# Substitutions in a minibinder against a Serratia YdaT family toxin

The target is a YdaT family toxin protein from Serratia.

Target sequence: MEIKHEQVRNTLRAWAAEIGQRRVAELVTAAYHRRNMSTPRLGVIERADGTIDFDAWHNNKQQLFRWLDGDSARVRGYIADLLPAILDAMPAPLRAQTVAGNSIEYLATRALKEHQDAIAAALLHAPLAVFDRECDEAEREFARFRQVARTHLH

Starting binder sequence: SNKDEEAIEELENLKGVILAIKNKGVKLSKLEVNAVVKPVILVVMSDDSVPEDSPVFQILKEIQEVIAKEGFTEDGLNKILANIDEAISILRQ

Predicted structure:
């Protein structure tokens, strides 16, 4: 049940590439305060009166991604402490990827689903850009599955 | 960008609410107006194409401060409307 720091780093970076670092920091901060966490310190972004603290948002974003990019035992400890909030904030597929990591059963499920989505896009006459994106995703998921499957096969 | 257009749409919706308050078509508390402002801020803050030093962030902060300090006086409402128009102008650049 140990989640590797590198897995958290990889999935958080992928998420930030998709929705932006500011949005990730806001979602993690909200989960952090819902859990009444106190360490490492993250400022309150949304105040009780409904206003947004822009300075806290900026500071939390800088801290979170600085810790994520660091390699010291101290910053790995901070990410481990934040992990419940990080997992709460993630969409369910990303949370499953973070927890399941390199599970061959999980990667097999992902590869099958992404290929099904790519095939469905073609059969349902989706726009070409949608089809190409689904194909790219299917290829990436199969490559991840293949890499792990090779370690299970001799 | 898509996020810029989304942010402009949210700002135009906010402008409509502020005009409704000004024209006495609706009566809202500061808390209720802050709840209308929050989606605008979230869309702009989530837009990675907006630089960290963009004046739009200070403009959004000013809107919140005017609501808190001046409320819905004629001067306060006019300041909020001017800030909304300026934010839209920046995002259209």
């Amino acid at each position: 049940m140990e989640i590797k720091h590198e897995q958290v780093r990889n999935t958080l970076r992928a998420w930030a590439a998709e929705i932006g670092q500011r949005r990730v920091a806001e979602l993690v901060t909200a989960a952090y305060h819902r859990r009444n966490m106190s360490t490492p310190r993250l400022g309150v972004i949304e105040r009780a009166d409904g206003t947004i603290d822009f300075d806290a948002w900026h500071n939390n974003k800088q801290q979170l991604f600085r810790w994520l990019d660091g390699d010291s035992a101290r910053v790995r400890g901070y990410i481990a402490d934040l992990l419940p909030a990080i997992l709460d904030a993630m969409p369910a597929p990303l949370r499953a990827q973070t927890v399941a990591g390199n599970s061959i059963e999980y990667l097999a499920t992902r590869a099958l689903k992404e290929h099904q989505d790519a095939i469905a896009a073609a059969l349902l006459h989706a726009p070409l850009a949608v089809f190409d994106r689904e194909c790219d995703e299917a290829e990436r998921e199969f490559a991840r599955f293949r890499q792990v499957a090779r370690t299970h096969l001799h | 960008s898509n996020k810029d257009e989304e942010a402009i749409e949210e700002l135009e919706n906010l402008k409509g609410v502020i005009l409704a308050i000004k024209n006495k078509g609706v009566k809202l508390s500061k808390l209720e107006v802050n709840a209308v402002v929050k989606p605008v801020i979230l869309v702009v803050m989530s837009d990675d194409s907006v630089p960290e030093d963009s004046p739009v962030f200070q403009i959004l902060k000013e809107i919140q401060e005017v609501i808190a300090k001046e409320g819905f006086t004629e001067d306060g409402l006019n300041k909020i409307l001017a800030n909304i128009d300026e934010a839209i102008s920046i995002l259209r650049q």

Every structure and effect described here is predicted, and none comes from measurement.

## 1. Leu31Lys

Binder Leu31, in helix 2, rests against the target's Asp49. The Leu31Lys variant's predicted affinity is higher than that of the starting binder, so it becomes the working design. Lys31 only grazes Asp49, and binder Asn34 loses contact with target Gly50. A positive charge probably suits this acidic loop better than leucine does, even without a salt bridge.

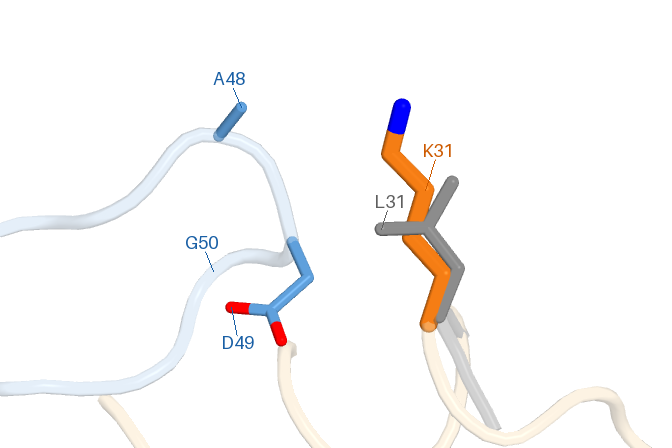
Leu31Lys beside target Ala48, Asp49 and Gly50, with the old side chain gray, the new one orange and target residues blue. In every panel, a dashed line is a polar contact in that particular model; the text counts only contacts that most of the models share.

## 2. Lys61Glu

In helix 3, binder Lys61 lies against target Phe54 and forms a salt bridge with target Asp55. With Lys61Glu, predicted affinity falls, and the lysine stays. Glu61 hardly reaches Phe54, while binder Met45 and Glu52 lose side-chain contacts with target Arg22. Reversing the charge likely turns attraction to Asp55 into repulsion.

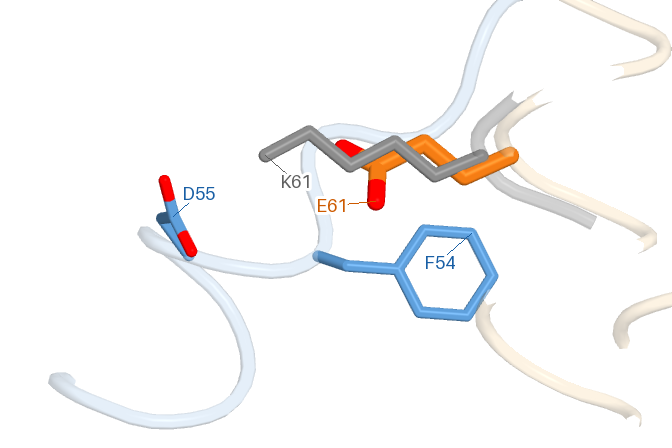
Lys61Glu with target Phe54 and Asp55.

## 3. Val36Pro

Binder Val36, in helix 2, has no lasting contact with the target. The Val36Pro variant is predicted to bind about as tightly as the working design and is not kept. Proline makes no contact either, and added packing by binder Asn34, Leu42 and Asp48 brings no evident benefit.

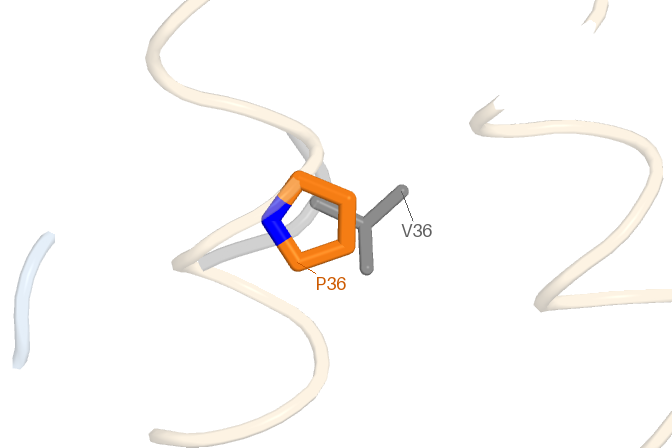
Val36Pro, with no target residue near enough to draw.

## 4. Gln64Tyr

Binder Gln64, in helix 3, touches target Thr51 and Ile52 and hydrogen-bonds to the Ile52 backbone. Gln64Tyr is predicted to underperform the working design by a wide margin and is dropped. The modelled complex is too uncertain for its contacts to be read. Possibly the bulky ring cannot replace an amide that pairs with the target's backbone.

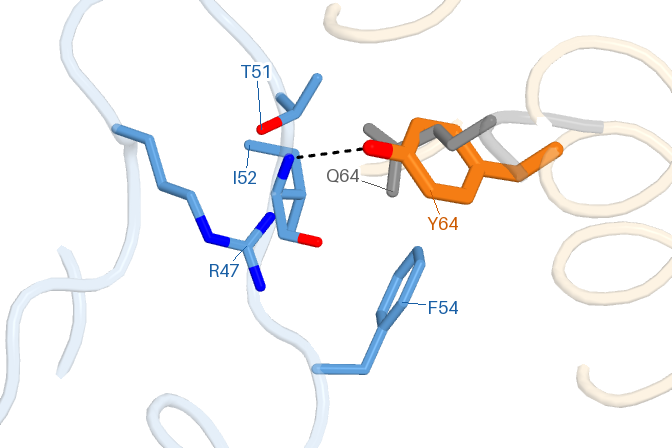
Gln64Tyr with target Arg47, Thr51, Ile52 and Phe54.

## 5. Glu52Ser

Binder Glu52, in the loop between helices 2 and 3, forms salt bridges with the target's Arg22 and Lys61. The Glu52Ser variant's computed affinity exceeds that of the working design, and serine is carried forward.

Ser52 sits against target His58. Binder Lys31 gains a hydrogen bond to the backbone of target Ala48, and binder Asn34 and Asp48 meet target Gly50 and Gly20, respectively, although binder Met45 loses its backbone bond to Arg22. Exposed salt bridges often contribute little, and a smaller residue may let the binder settle better overall.

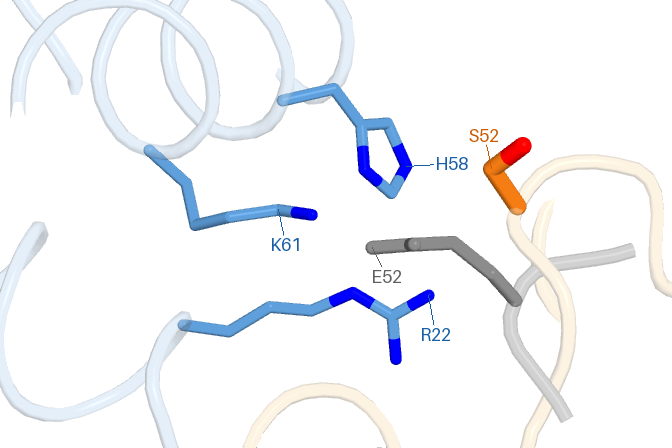
Glu52Ser with target Arg22, His58 and Lys61.

## 6. Asn23Asp

Binder Asn23, in helix 1, makes no regular contact with the target. With Asn23Asp, predicted affinity stays about where it was, and asparagine remains. The aspartate is also clear of the target, presumably too distant for its charge to matter.

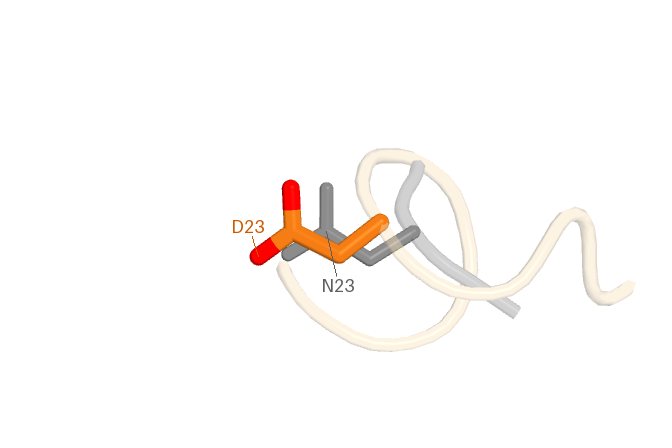
Asn23Asp, with no target residue close enough to show.

## 7. Leu60Phe

Binder Leu60, in helix 3, leans on target Phe54. The Leu60Phe variant is expected to bind less tightly than the working design and is set aside. Phe60 still meets Phe54, but binder Lys31 loses its bond to target Ala48. The larger ring may nudge the binder out of position without adding useful contact.

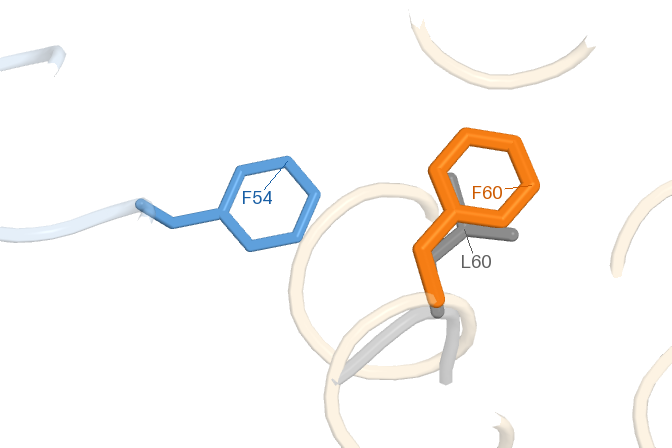
Leu60Phe with target Phe54.

## 8. Ser46Asp

At the end of helix 2, binder Ser46 brushes target Ile19, Gly20 and Arg23. In the predictions, Ser46Asp falls far short of the working design, so serine stays. Asp46 presses against Arg23, but binder Asp47 loses its backbone bond to target Arg22, and binder Asp48 lets go of target Gly20 and Gln21. A larger, charged residue beside these aspartates may disturb the fit.

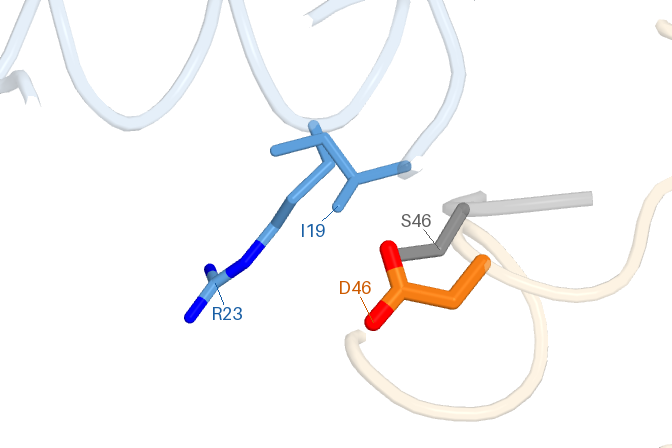
Ser46Asp with target Ile19 and Arg23.

## 9. Lys38Leu

Binder Lys38, in helix 2, lies along target Glu46 and forms a salt bridge with it. The Lys38Leu variant's predicted affinity is much lower than the working design's, and it is discarded. Leu38 touches target Ile52 instead, while binder Lys31 and Asn34 lose their hold on the target loop from Ala48 to Gly50. The charge pair appears to anchor this end of the interface.

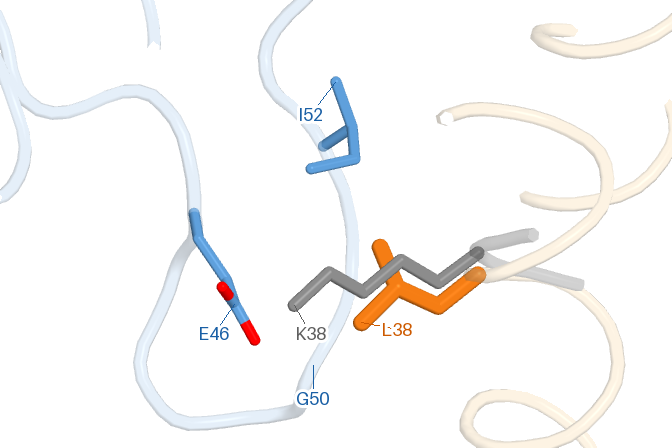
Lys38Leu with target Glu46, Gly50 and Ile52.

## 10. Met45Tyr

Binder Met45, late in helix 2, nestles among target Arg22, Phe54, Trp57 and His58. With Met45Tyr, predicted affinity drops steeply, and methionine is retained.

Tyr45 keeps most of these neighbours and makes hydrogen bonds involving its own backbone with Arg22 and the target's backbone at His58. However, binder Lys31 parts from target Ala48, and binder Phe57 from Arg22. The pocket probably accommodates a flexible chain better than a rigid ring, whatever hydrogen bonds are added.

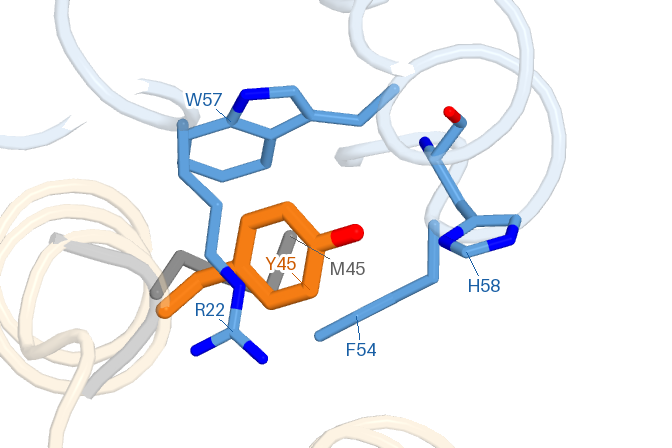
Met45Tyr with target Arg22, Phe54, Trp57 and His58.

## 11. Asn34Asp

Binder Asn34, in helix 2, hydrogen-bonds to the backbone of target Asp49 and touches target Gly50. Asn34Asp is predicted to perform far below the working design and is not adopted. Asp34 loses both partners, and binder Lys31 loses its bond to target Ala48, though binder Met45 and Ser52 gain bonds to target Arg22. Aspartate lacks the amide's hydrogen-bond donor and is probably repelled by Asp49.

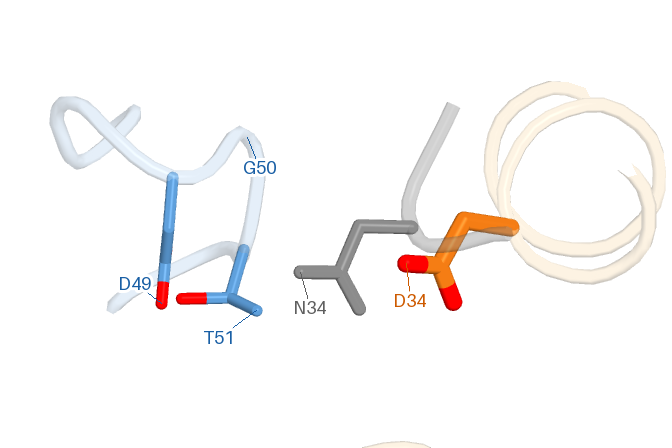
Asn34Asp with target Asp49, Gly50 and Thr51.

## 12. Ser46Glu

Binder Ser46, lightly touching target Ile19, Gly20 and Arg23, now becomes glutamate. The Ser46Glu variant's computed affinity is far below that of the working design, which stays unchanged.

Glu46 in the binder forms a salt bridge with Arg23. Binder Met45 regains its backbone bond to target Arg22 but loses contact with target Phe54. Both acids tried here disrupt neighbouring contacts, suggesting that this spot needs a small or uncharged residue despite the nearby arginine.

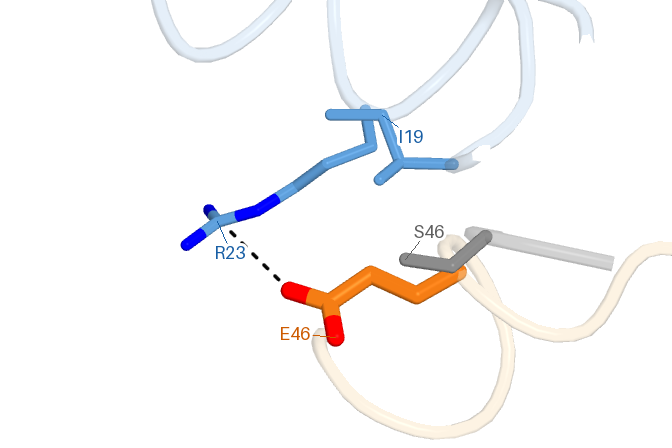
Ser46Glu with target Ile19 and Arg23.

## 13. Phe57Val

Binder Phe57, in helix 3, contacts target Arg22, Phe54 and His58. The Phe57Val variant is predicted to bind more tightly and becomes the working design.

Val57 touches only Phe54, and binder Leu60 loses contact with that ring. Meanwhile, binder Leu42 reaches target Glu26, and binder Met45 recovers its backbone bond to Arg22. Removing bulk may let helix 2 sit more snugly.

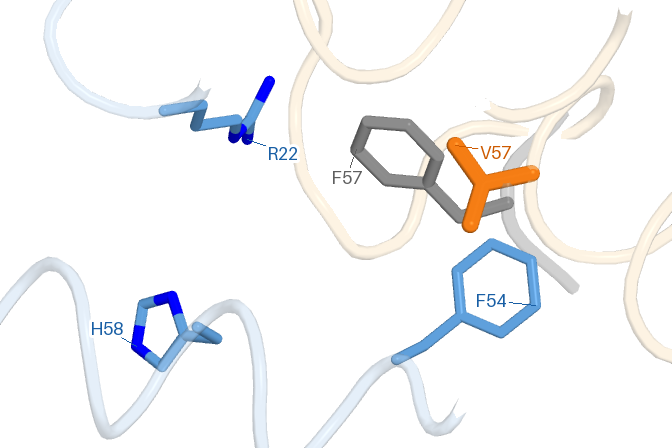
Phe57Val with target Arg22, Phe54 and His58.

## 14. Gln64Phe

Binder Gln64 lies against target Thr51 and hydrogen-bonds to the backbone of target Ile52. Gln64Phe is expected to underperform the working design greatly, so glutamine stays. Phe64 contacts target Thr51, Ile52 and Phe54, and binder Ile41 and Leu42 gain packing, but the hydrogen bond is gone. Together with the tyrosine variant, this suggests that an aromatic ring cannot make up for the amide.

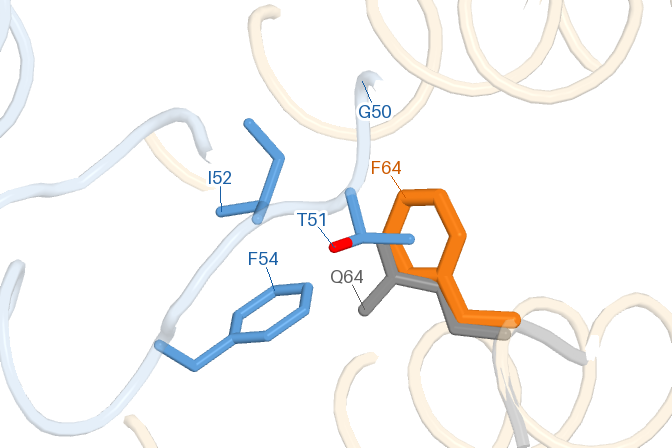
Gln64Phe with target Gly50, Thr51, Ile52 and Phe54.

## 15. Ser54His

Binder Ser54, in the loop before helix 3, has no persistent target contact. The Ser54His variant's predicted affinity is about the same as the working design's, and serine is kept. Histidine finds no partner on the target either, which likely explains the tolerance.

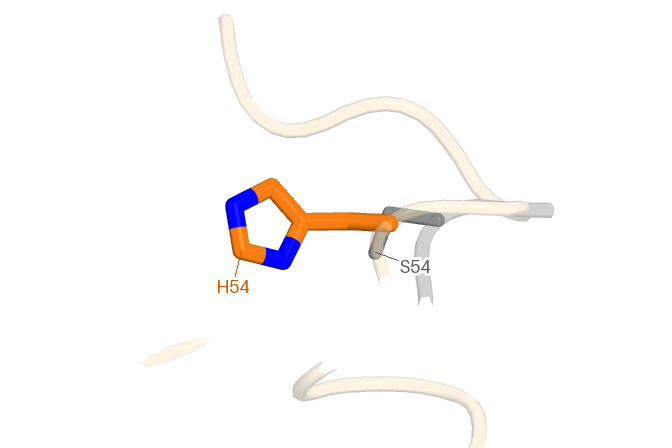
Ser54His, with no target residue within drawing distance.

## 16. Pro39Ala

Binder Pro39, in helix 2, does not engage the target consistently. With Pro39Ala, computed affinity holds roughly steady, and proline remains. Ala39 also stays off the target. Alanine generally suits helices better, and binder Lys38, Ile41 and Gln64 gain some packing, yet no advantage emerges.

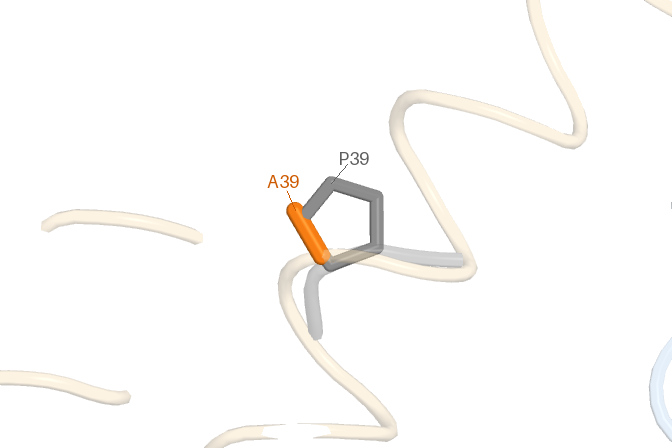
Pro39Ala, with no target residue near enough to show.

## 17. Val36Pro

Binder Val36, still without a stable target contact, is replaced again, now alongside Ser52 and Val57. This variant is predicted to bind about as tightly as the working design and is not carried forward. Pro36 again makes no contact, and its usual strain on a helix has no apparent cost here.

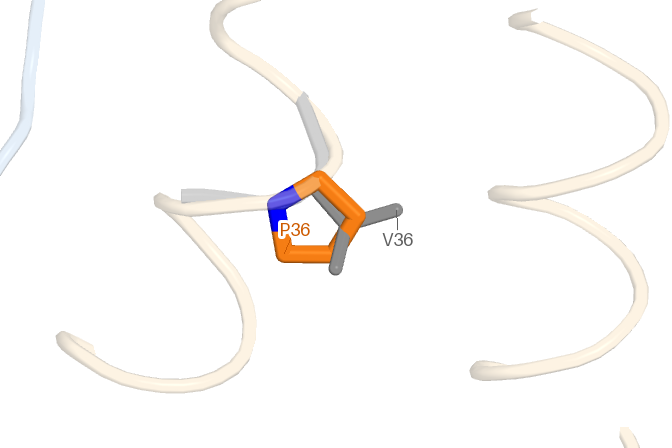
Val36Pro, with no target residue close enough to draw.

## The final design

The best design overall combines Leu31Lys, Glu52Ser and Phe57Val. Its predicted binding is far better than the starting binder's, and its interface is modelled with confidence.

Final binder sequence: SNKDEEAIEELENLKGVILAIKNKGVKLSKKEVNAVVKPVILVVMSDDSVPSDSPVVQILKEIQEVIAKEGFTEDGLNKILANIDEAISILRQ

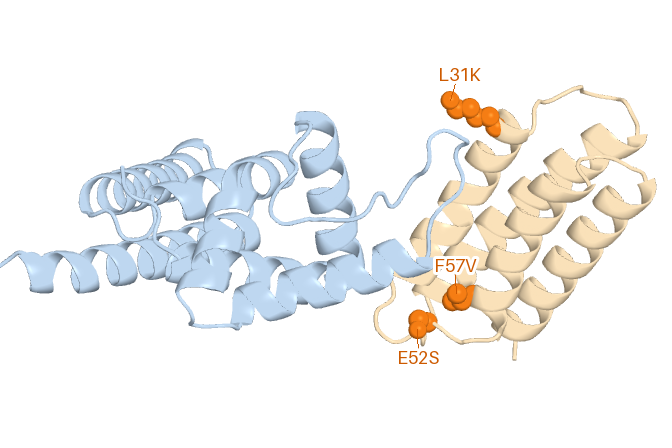
The whole final complex, with the target pale blue, the binder pale orange and the substituted side chains as orange spheres.

## What this target wants from a binder

Around the target's acidic loop, the predictions favor positive charges and amides: binder Lys38 pairs with target Glu46, while binder Lys31, Asn34 and Gln64 hydrogen-bond to the target backbone at Ala48, Asp49 and Ile52, respectively.

The target's hydrophobic patch of Ile52, Phe54 and Trp57 is covered by binder Ile41, Leu42, Met45 and Val57, with binder Lys61 alongside. Non-aromatic side chains are favored here, including leucine at binder position 60. Binder Asp47, Asp48 and Val50 hold target Gln21 and Arg22 through hydrogen bonds involving backbone atoms, and serine suits the nearby binder positions 46 and 52.

The predictions argue against acids at binder positions 34, 46 and 61, aromatic rings at 45, 57, 60 and 64, and leucine in place of Lys38. The substitutions tried at binder positions 23, 36, 39 and 54 make little difference. An extra salt bridge or hydrogen bond appears to be worth little when it unsettles the contacts already in place.